User: The target is DNA-directed RNA polymerases I, II, and III subunit RPABC1, from Gigasporaceae.

Target sequence: MAYETYNKITSEDEFMRMFRIYRTTHEMLKDRGYVVPEGFDKYNYFHRHCVRDGELVKELMMFQVQKEHYPGDRILVLFPDIKTIGINYMKDVCVRLRDLEIGKAIIIYPGTFTIQASKAVQSMNTTEESLYKVELFSERELVVNITQHEFVPKHIVLSAEEKRALLKK

Starting nanobody, numbered sequentially along the chain: QVQLVQSGGGLVQAGGSLRLSCAASVRLFSFPLIGWYRQAPGKQRELVADIYSSGRTNYADSGKGRFTISRDNAKNTVYLQMNRLKPEDTAVYYCHAILIFLPGEEAWGQGTQVTVSS

Backbone model:
Amino acid sequence: MAYETYNKITSEDEFMRMFRIYRTTHEMLKDRGYVVPEGFDKYNYFHRHCVRDGELVKELMMFQVQKEHYPGDRILVLFPDIKTIGINYMKDVCVRLRDLEIGKAIIIYPGTFTIQASKAVQSMNTTEESLYKVELFSERELVVNITQHEFVPKHIVLSAEEKRALLKK
Amino acid sequence: QVQLVQSGGGLVQAGGSLRLSCAASVRLFSFPLIGWYRQAPGKQRELVADIYSSGRTNYADSGKGRFTISRDNAKNTVYLQMNRLKPEDTAVYYCHAILIFLPGEEAWGQGTQVTVSS
């Protein structure tokens, strides 16, 4: 088995949690100027596309979007069901980006990254000759707190890296 | 544009075997889900088997234990091995893939006839 994965997602509470992450991710991309599909903010849309036979399948959450004014500027969004993301997964992502002719990816991970994988992402993002730019987000950082919803605006939960980028402006 | 080109199929006696092939114009790892549906005359198109990009497989009850889906990433090809075929398996078989551009966006192969004689 190439990767260590989690148990199947079969409860409505988990569906709702993953829907909120999915919705927040689309809102983030819309705020960046990407064209997102209508219905991304509707649970029934998410359920129809991502839930099969009572199970949420993270592979079906994967999507790509492009910017309105720069149609060649596309980004692939991945929701791996992998406990520890290592260098082999990052190689698979790069192969997928090459095959799709997409230069950018967002990986929304449920667990952790190895030191080697983190360094590979950092190198890709800082090297001028790099063909690919990859952003990392933890699932936890993209969930809106339901108990505090009325006091939390409909903004996405940013990663630590994105928060630092926004604060520098 | 994604193209799915099917091969295999034909006429076989009950109890026999066939292997269907579906060659994709792009690497199979690029699809979150690829597999086969079938449609018998007068019936709705139904899932037969599919395989996720992770390698996880899913089989309809009608073929479970008799059918095996597999992929060869080097050849960009997905296979459906159908063993112990029954007349009820007679249908047009379609390769199917979920695309990533919009949720629900998909590609279909041209179809191949499988006929199982008693």
């Amino acid at each position: 088995m190439a990767y260590e994965t989690y148990n199947k997602i079969t409860s409505e509470d988990e569906f709702m949690r993953m829907f909120r992450i999915y919705r927040t991710t689309h809102e983030m991309l819309k705020d960046r100027g990407y064209v997102v599909p209508e219905g991304f903010d509707k649970y029934n849309y998410f359920h129809r596309h991502c839930v099969r036979d009572g199970e949420l399948v993270k592979e079906l959450m994967m999507f790509q979007v492009q910017k309105e004014h720069y149609p060649g500027d596309r980004i692939l969004v991945l929701f791996p069901d992998i406990k520890t993301i290592g260098i082999n997964y990052m190689k698979d992502v790069c192969v997928r980006l090459r095959d799709l002719e997409i230069g950018k990816a967002i990986i929304i991970y449920p667990g952790t990254f190895t030191i080697q994988a983190s360094k590979a992402v950092q190198s890709m993002n800082t090297t001028e000759e790099s063909l690919y730019k990859v952003e990392l987000f933890s699932e936890r950082e993209l969930v809106v707190n339901i108990t505090q919803h009325e006091f939390v605006p409909k903004h996405i939960v940013l990663s630590a890296e994105e928060k630092r980028a926004l604060l520098k402006k | 544009q994604v193209q799915l080109v099917q091969s295999g199929g034909g006429l076989v006696q009950a109890g026999g075997s066939l292997r269907l092939s579906c060659a994709a114009s792009v690497r199979l790892f690029s699809f979150p889900l690829i597999g086969w549906y079938r449609q018998a005359p007068g019936k709705q198109r139904e899932l037969v088997a599919d395989i996720y990009s992770s390698g996880r497989t899913n089989y309809a009850d009608s073929g479970k234990g008799r059918f095996t889906i597999s992929r060869d990433n080097a050849k960009n090809t997905v296979y459906l091995q159908m063993n112990r075929l029954k007349p009820e398996d007679t249908a047009v078989y379609y390769c199917h893939a979920i695309l990533i551009f919009l949720p629900g966006e998909e590609a279909w192969g041209q179809g191949t006839q499988v006929t199982v004689s008693s």

All structures here are computed, and each change's effect is inferred from the predicted interface rather than measured.

For the first trial, tag the binder's Y52H variant as predicted better, worse or tied.

Advisor: Worse, by a wide margin. In CDR2, Y52 hydrogen-bonds to target R52 and rests against target V57 and E59. With histidine, no reliable binding pose emerges. The smaller, more polar ring probably cannot cover the same surface.

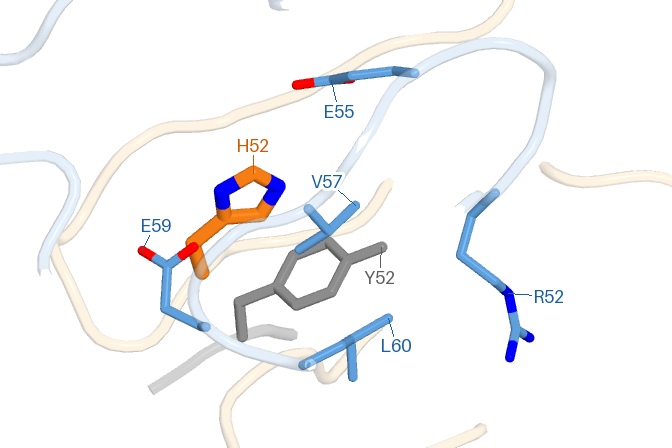
Y52H near target R52, E55, V57, E59 and L60, with the old side chain gray, the new one orange and target residues blue. Only one of the repeated predictions is pictured each time, with dashes for its possible hydrogen bonds; the text counts only contacts that most of the models share.

User: Is the P103A variant predicted to be a poorer binder than the working design?

Advisor: Yes, a poorer one. P103 in CDR3 nestles against target P37, Y45 and H49, whereas alanine only grazes target Q64. The binder shifts, bringing its V26 and S30 onto target D99 but losing contacts elsewhere, including that of its I100 with target M62. Proline may supply both packing and loop shape.

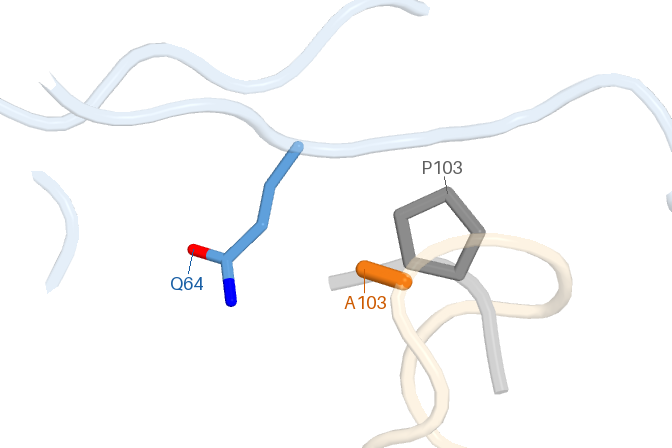
P103A near target Q64, with the old binder laid onto the new pose.

User: Is the nanobody expected to bind worse after Y52E?

Advisor: Yes, far worse. The tyrosine's contacts with target R52, V57 and E59 give way to an uncertain placement of the binder. Glutamate may be repelled by target E59, but since histidine also fares badly, losing the large ring is the simpler explanation.

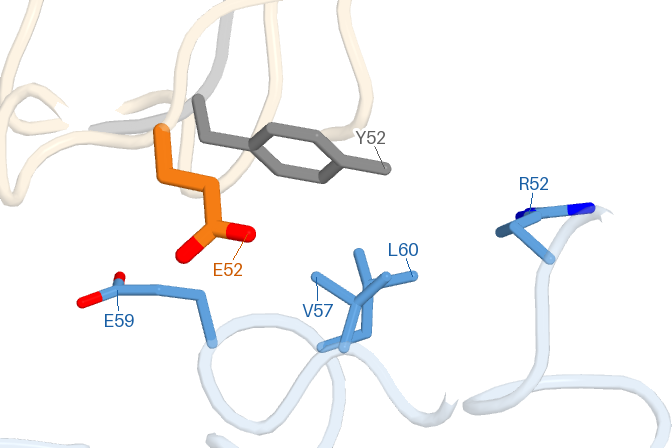
Y52E with target R52, V57, E59 and L60.

User: In your view, does I100G push predicted affinity up or down?

Advisor: Down, sharply. I100 in CDR3 lies against target M62, Q64 and L100, and its backbone hydrogen-bonds to that of Q64. The glycine variant has no dependable pose, plausibly because it removes a hydrophobic anchor and loosens the loop.

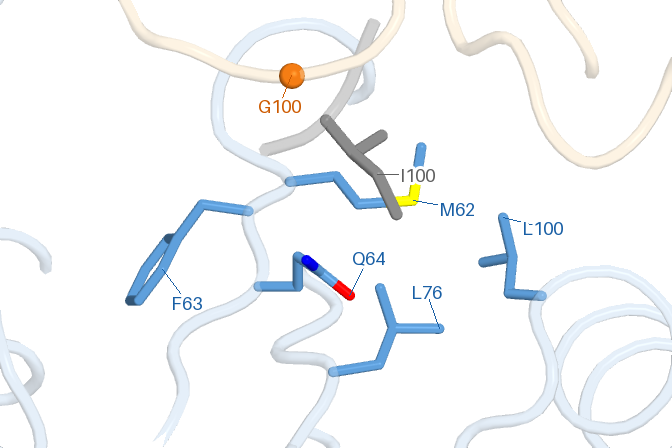
I100G laid onto the earlier design's pose, with target M62, F63, Q64, L76 and L100.

User: Can you tell me whether F101L improves or worsens modelled binding?

Advisor: It worsens it. Both phenylalanine and leucine at this CDR3 position lean on target Q64, so the contacts do not explain the drop.

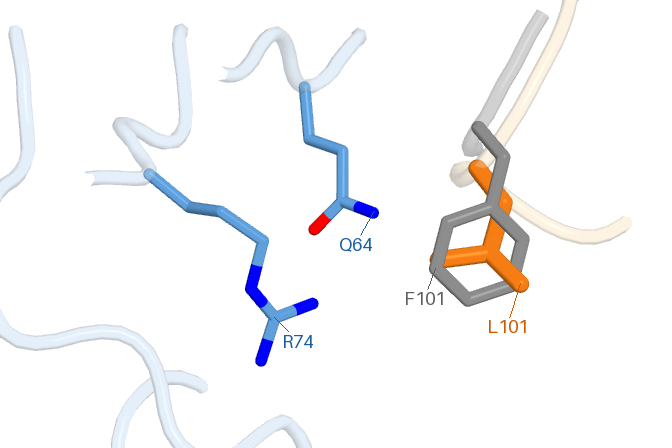
F101L beside target Q64 and R74.

User: How would you tag the prediction for F29S: better, worse or tie?

Advisor: Better. F29 in CDR1 rests on target R96, while S29 forms a backbone hydrogen bond with that residue. A small polar residue may suit this charged helix surface more than a bulky ring does. Although binder I100 loses its backbone bond to target Q64, F29S enters the working design.

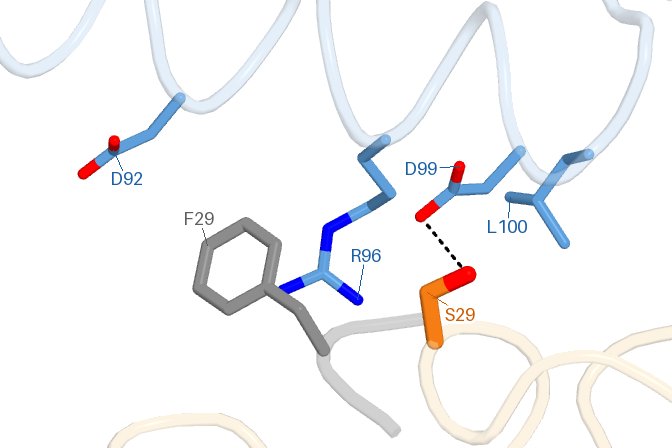
F29S with target D92, R96, D99 and L100.

User: Does R27G make a poorer predicted binder than the working design?

Advisor: No, an equivalent one. R27 in CDR1 touches target D99 and forms a salt bridge with it, while glycine makes no consistent contact. The bridge apparently adds little, as is common for charge pairs exposed to water. The working design keeps R27.

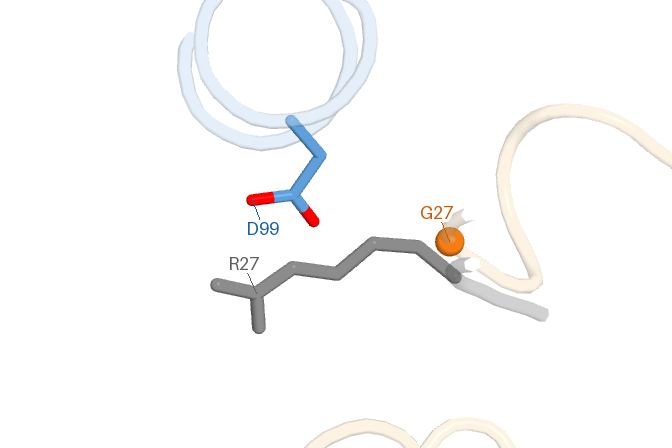
R27G beside target D99.

User: Is binding expected to be worse after I100E?

Advisor: Yes, much worse. Isoleucine sits among target M62, Q64 and L100, and with glutamate the binder cannot be placed with confidence. Burying a charge in this largely nonpolar patch is probably costly.

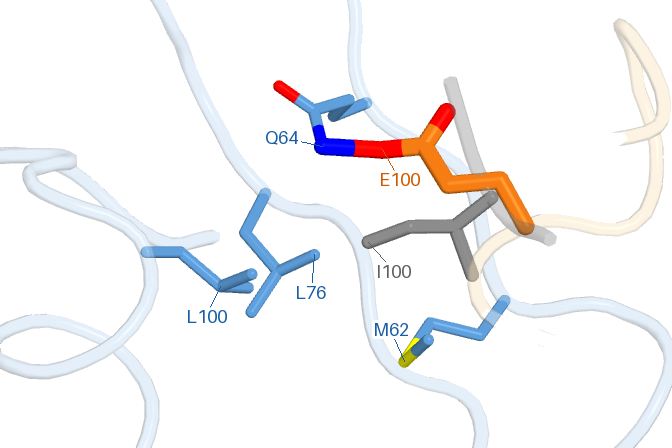
I100E with target M62, Q64, L76 and L100.

User: Which way does L33M push computed affinity, up or down?

Advisor: Up. L33 in CDR1 presses against target R52 and L60, which methionine only brushes. Elsewhere, binder R56 gains a salt bridge to target E59 and no longer sits near the like-charged target K8, and binder I100 reaches target F63. Binder Y52 loses its hydrogen bond to target R52, and binder F101 its packing against target Q64. The flexible methionine may let the wider interface settle more favorably. L33M is carried forward.

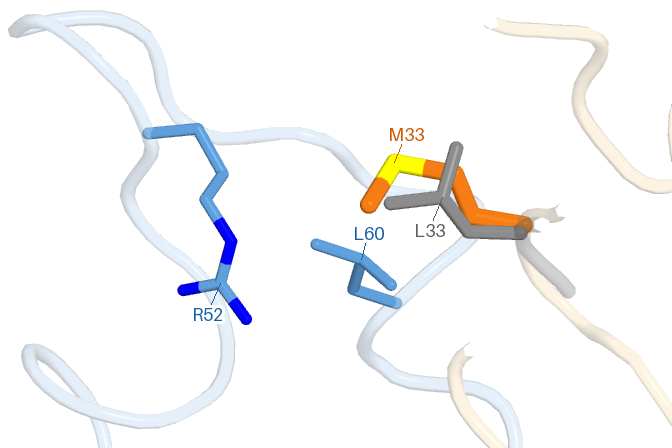
L33M beside target R52 and L60.

User: Does I98Q improve or worsen predicted binding?

Advisor: It worsens it greatly. Both side chains at this CDR3 position contact target L60, and binder M33 now packs there too, so lost contacts are not the explanation. A polar amide may be a poor partner for that leucine.

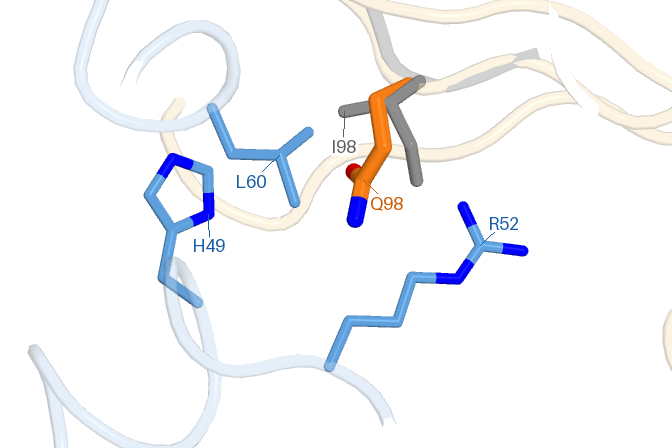
I98Q with target H49, R52 and L60.

User: Tag the I100R prediction as better, worse or tie.

Advisor: Worse, and by a lot. I100 fits against target M62, F63, Q64 and L76. Arginine lies along target H49, M62 and F63 and hydrogen-bonds to the target backbone at H49 and L60, with a backbone-to-backbone bond at Q64. Among other rearrangements, binder S29 loses its hydrogen bond to target D99. The new bonds apparently cannot replace a compact hydrophobic side chain.

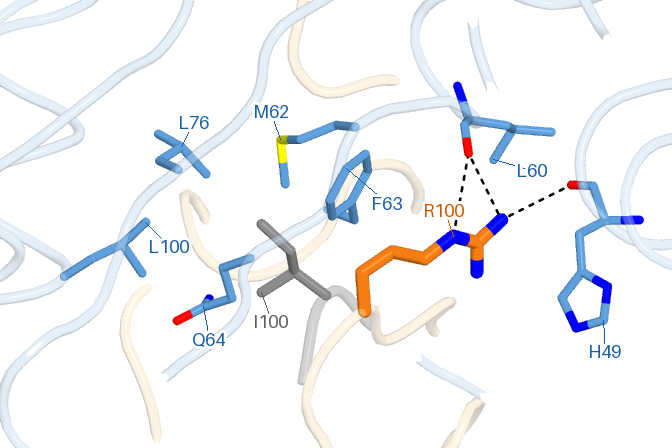
I100R among target H49, L60, M62, F63, Q64, L76 and L100.

User: Is the I98W variant modelled as a poorer binder than the working design?

Advisor: Yes, far poorer. Isoleucine contacts target L60, whereas tryptophan leaves no trustworthy pose. Taken with I98Q, this suggests that the site needs both nonpolar character and moderate size.

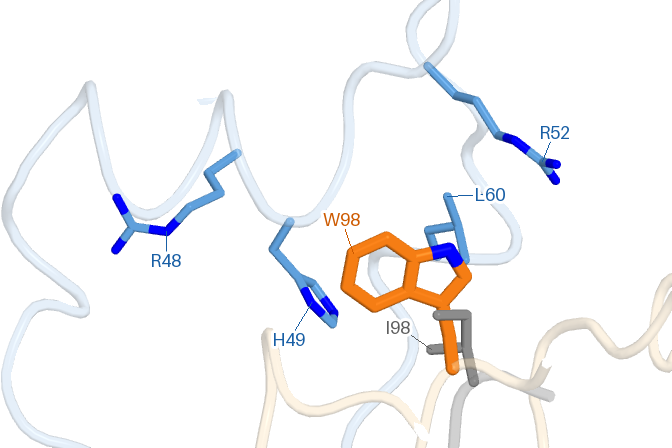
I98W with target R48, H49, R52 and L60.

User: Is the nanobody predicted to bind worse after S30P?

Advisor: Yes, worse. S30 in CDR1 only skims target L100. Proline makes fuller contact with target D99 and L100, but binder I100 loses target F63. A stiffer CDR1 may gain local packing at the expense of the CDR3 fit.

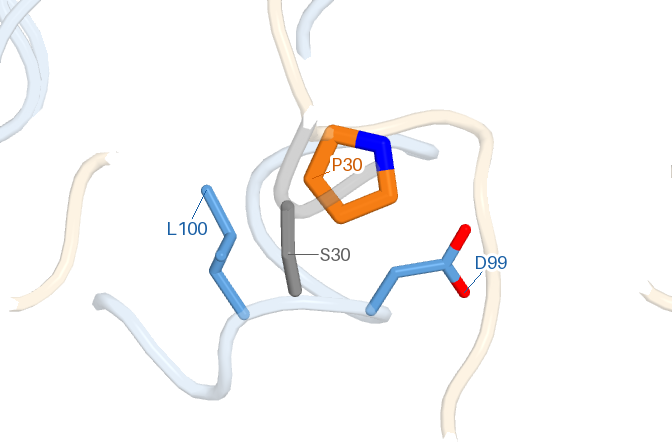
S30P beside target D99 and L100.

User: What is your reading of P32K: does predicted affinity go up or down?

Advisor: Up. P32 in CDR1 sits against target L60 and M62. Lysine keeps both contacts and adds hydrogen bonds to the backbone of both residues, while binder S29 picks up a backbone bond with target R96. Lysine's carbon chain likely preserves the packing while its amine reaches backbone carbonyls. P32K joins the working design.

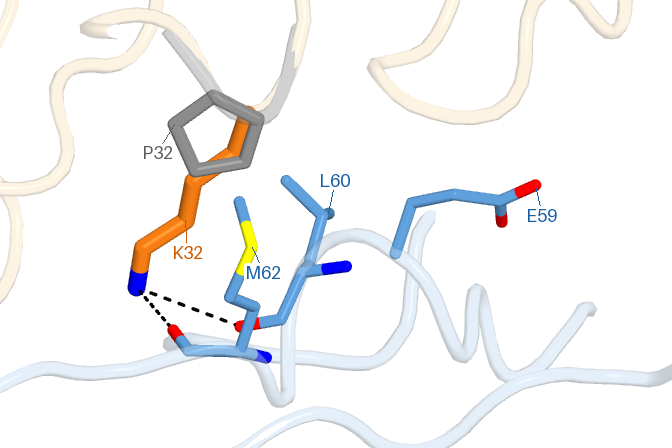
P32K with target E59, L60 and M62.

User: Can you say whether F101V improves or worsens computed binding?

Advisor: It worsens it. F101 now makes a backbone hydrogen bond with target Q64, and valine packs against that residue instead. Binder I100 gains a backbone bond there, among other new contacts, but binder S29 loses target D99 and binder I98 loses target L60. Since leucine also falls short, the aromatic ring may help position CDR3.

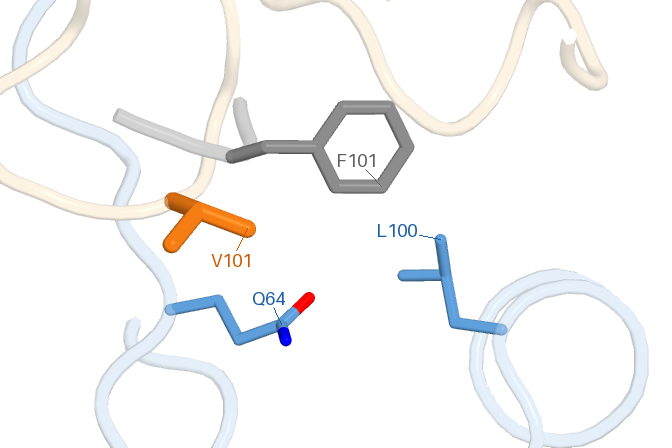
F101V near target Q64 and L100.

User: Which tag fits the prediction for M33F: better, worse or tie?

Advisor: Worse, by a large margin. Methionine lightly touches target L60, while phenylalanine presses on target R52 and L60. Packing is lost between binder S29 and target R96, and between binder I100 and target Q64. Leucine also makes closer contact here and trails methionine, so a less yielding side chain may hinder seating elsewhere.

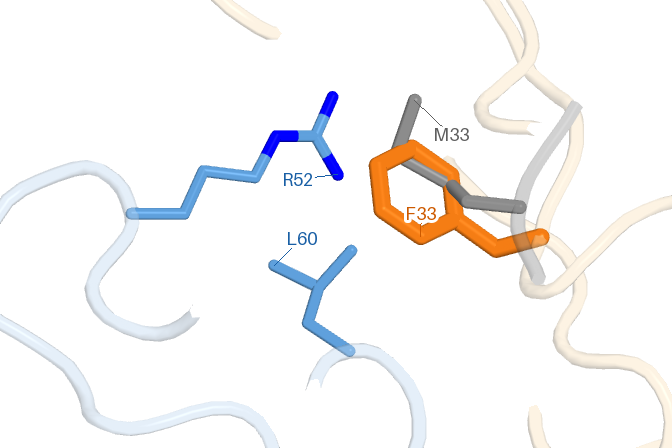
M33F beside target R52 and L60.

User: Is the S54P variant expected to be a poorer binder than the working design?

Advisor: Yes, poorer. S54 in CDR2 touches and hydrogen-bonds to target E59. Proline meets target Y3 and Y89 instead, and binder R56 loses its salt bridge to target E55. Proline cannot donate a hydrogen bond, which probably makes it a poor match for this acidic patch.

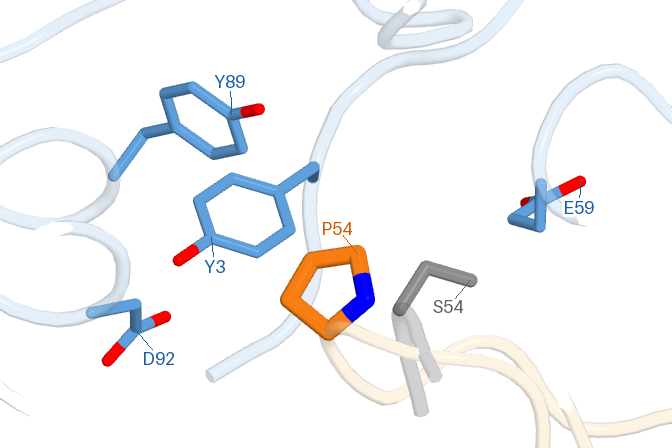
S54P with target Y3, E59, Y89 and D92.

User: Is modelled binding worse after S29W?

Advisor: Yes, it is worse. S29 contacts and hydrogen-bonds with target R96 and D99. Tryptophan spreads over target V95, R96, D99 and L100, keeping a hydrogen bond only to D99. Meanwhile, binder I98 loses target L60, binder I100 loses target F63, and binder F101 loses its backbone bond to target Q64. As with the original phenylalanine, bulk seems unhelpful here, perhaps because it alters how CDR3 sits.

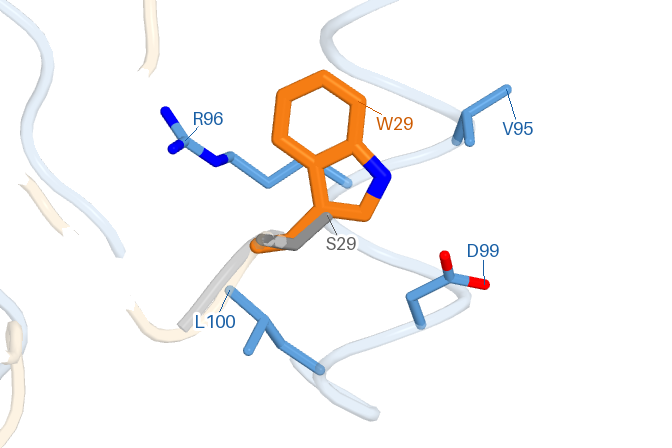
S29W with target V95, R96, D99 and L100.

User: Which design comes out best overall, and what does this target want from a binder?

Advisor: The best is F29S+L33M+P32K, which has a confidently modelled interface and is predicted to bind far better than the starting nanobody.

Its sequence is: QVQLVQSGGGLVQAGGSLRLSCAASVRLSSFKMIGWYRQAPGKQRELVADIYSSGRTNYADSGKGRFTISRDNAKNTVYLQMNRLKPEDTAVYYCHAILIFLPGEEAWGQGTQVTVSS

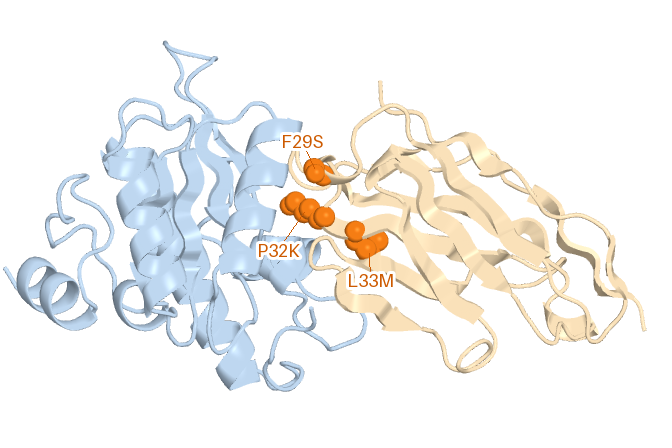
The whole final complex, with the target pale blue, the binder pale orange and the side chains of F29S+L33M+P32K as orange spheres.

The predictions favor a hydrophobic center built from medium-sized side chains, with binder I100 against target M62, F63, Q64, L76 and L100, and binder I98 against target L60. Nearby in CDR3, they prefer the aromatic F101 at target Q64 and the rigid P103 at target P37.

In CDR2, they favor the Y52 ring over target V57 and E59, and a small hydrogen-bond donor, S54, at target E59. Binder R56 forms salt bridges with target E55 and E59, though no trial tests it directly. In CDR1, they favor a small polar S29 beside target R96 and D99, a long K32 reaching the target backbone at L60 and M62, and a flexible M33. The salt bridge from binder R27 appears dispensable.

They disfavor charge or glycine at binder position 100, a polar or oversized residue at 98, histidine or glutamate at 52, aromatic bulk at 29 or 33, and proline at 30 or 54. Extra contact at one position is often a poor trade in these predictions when it costs CDR3 part of its hold on the target.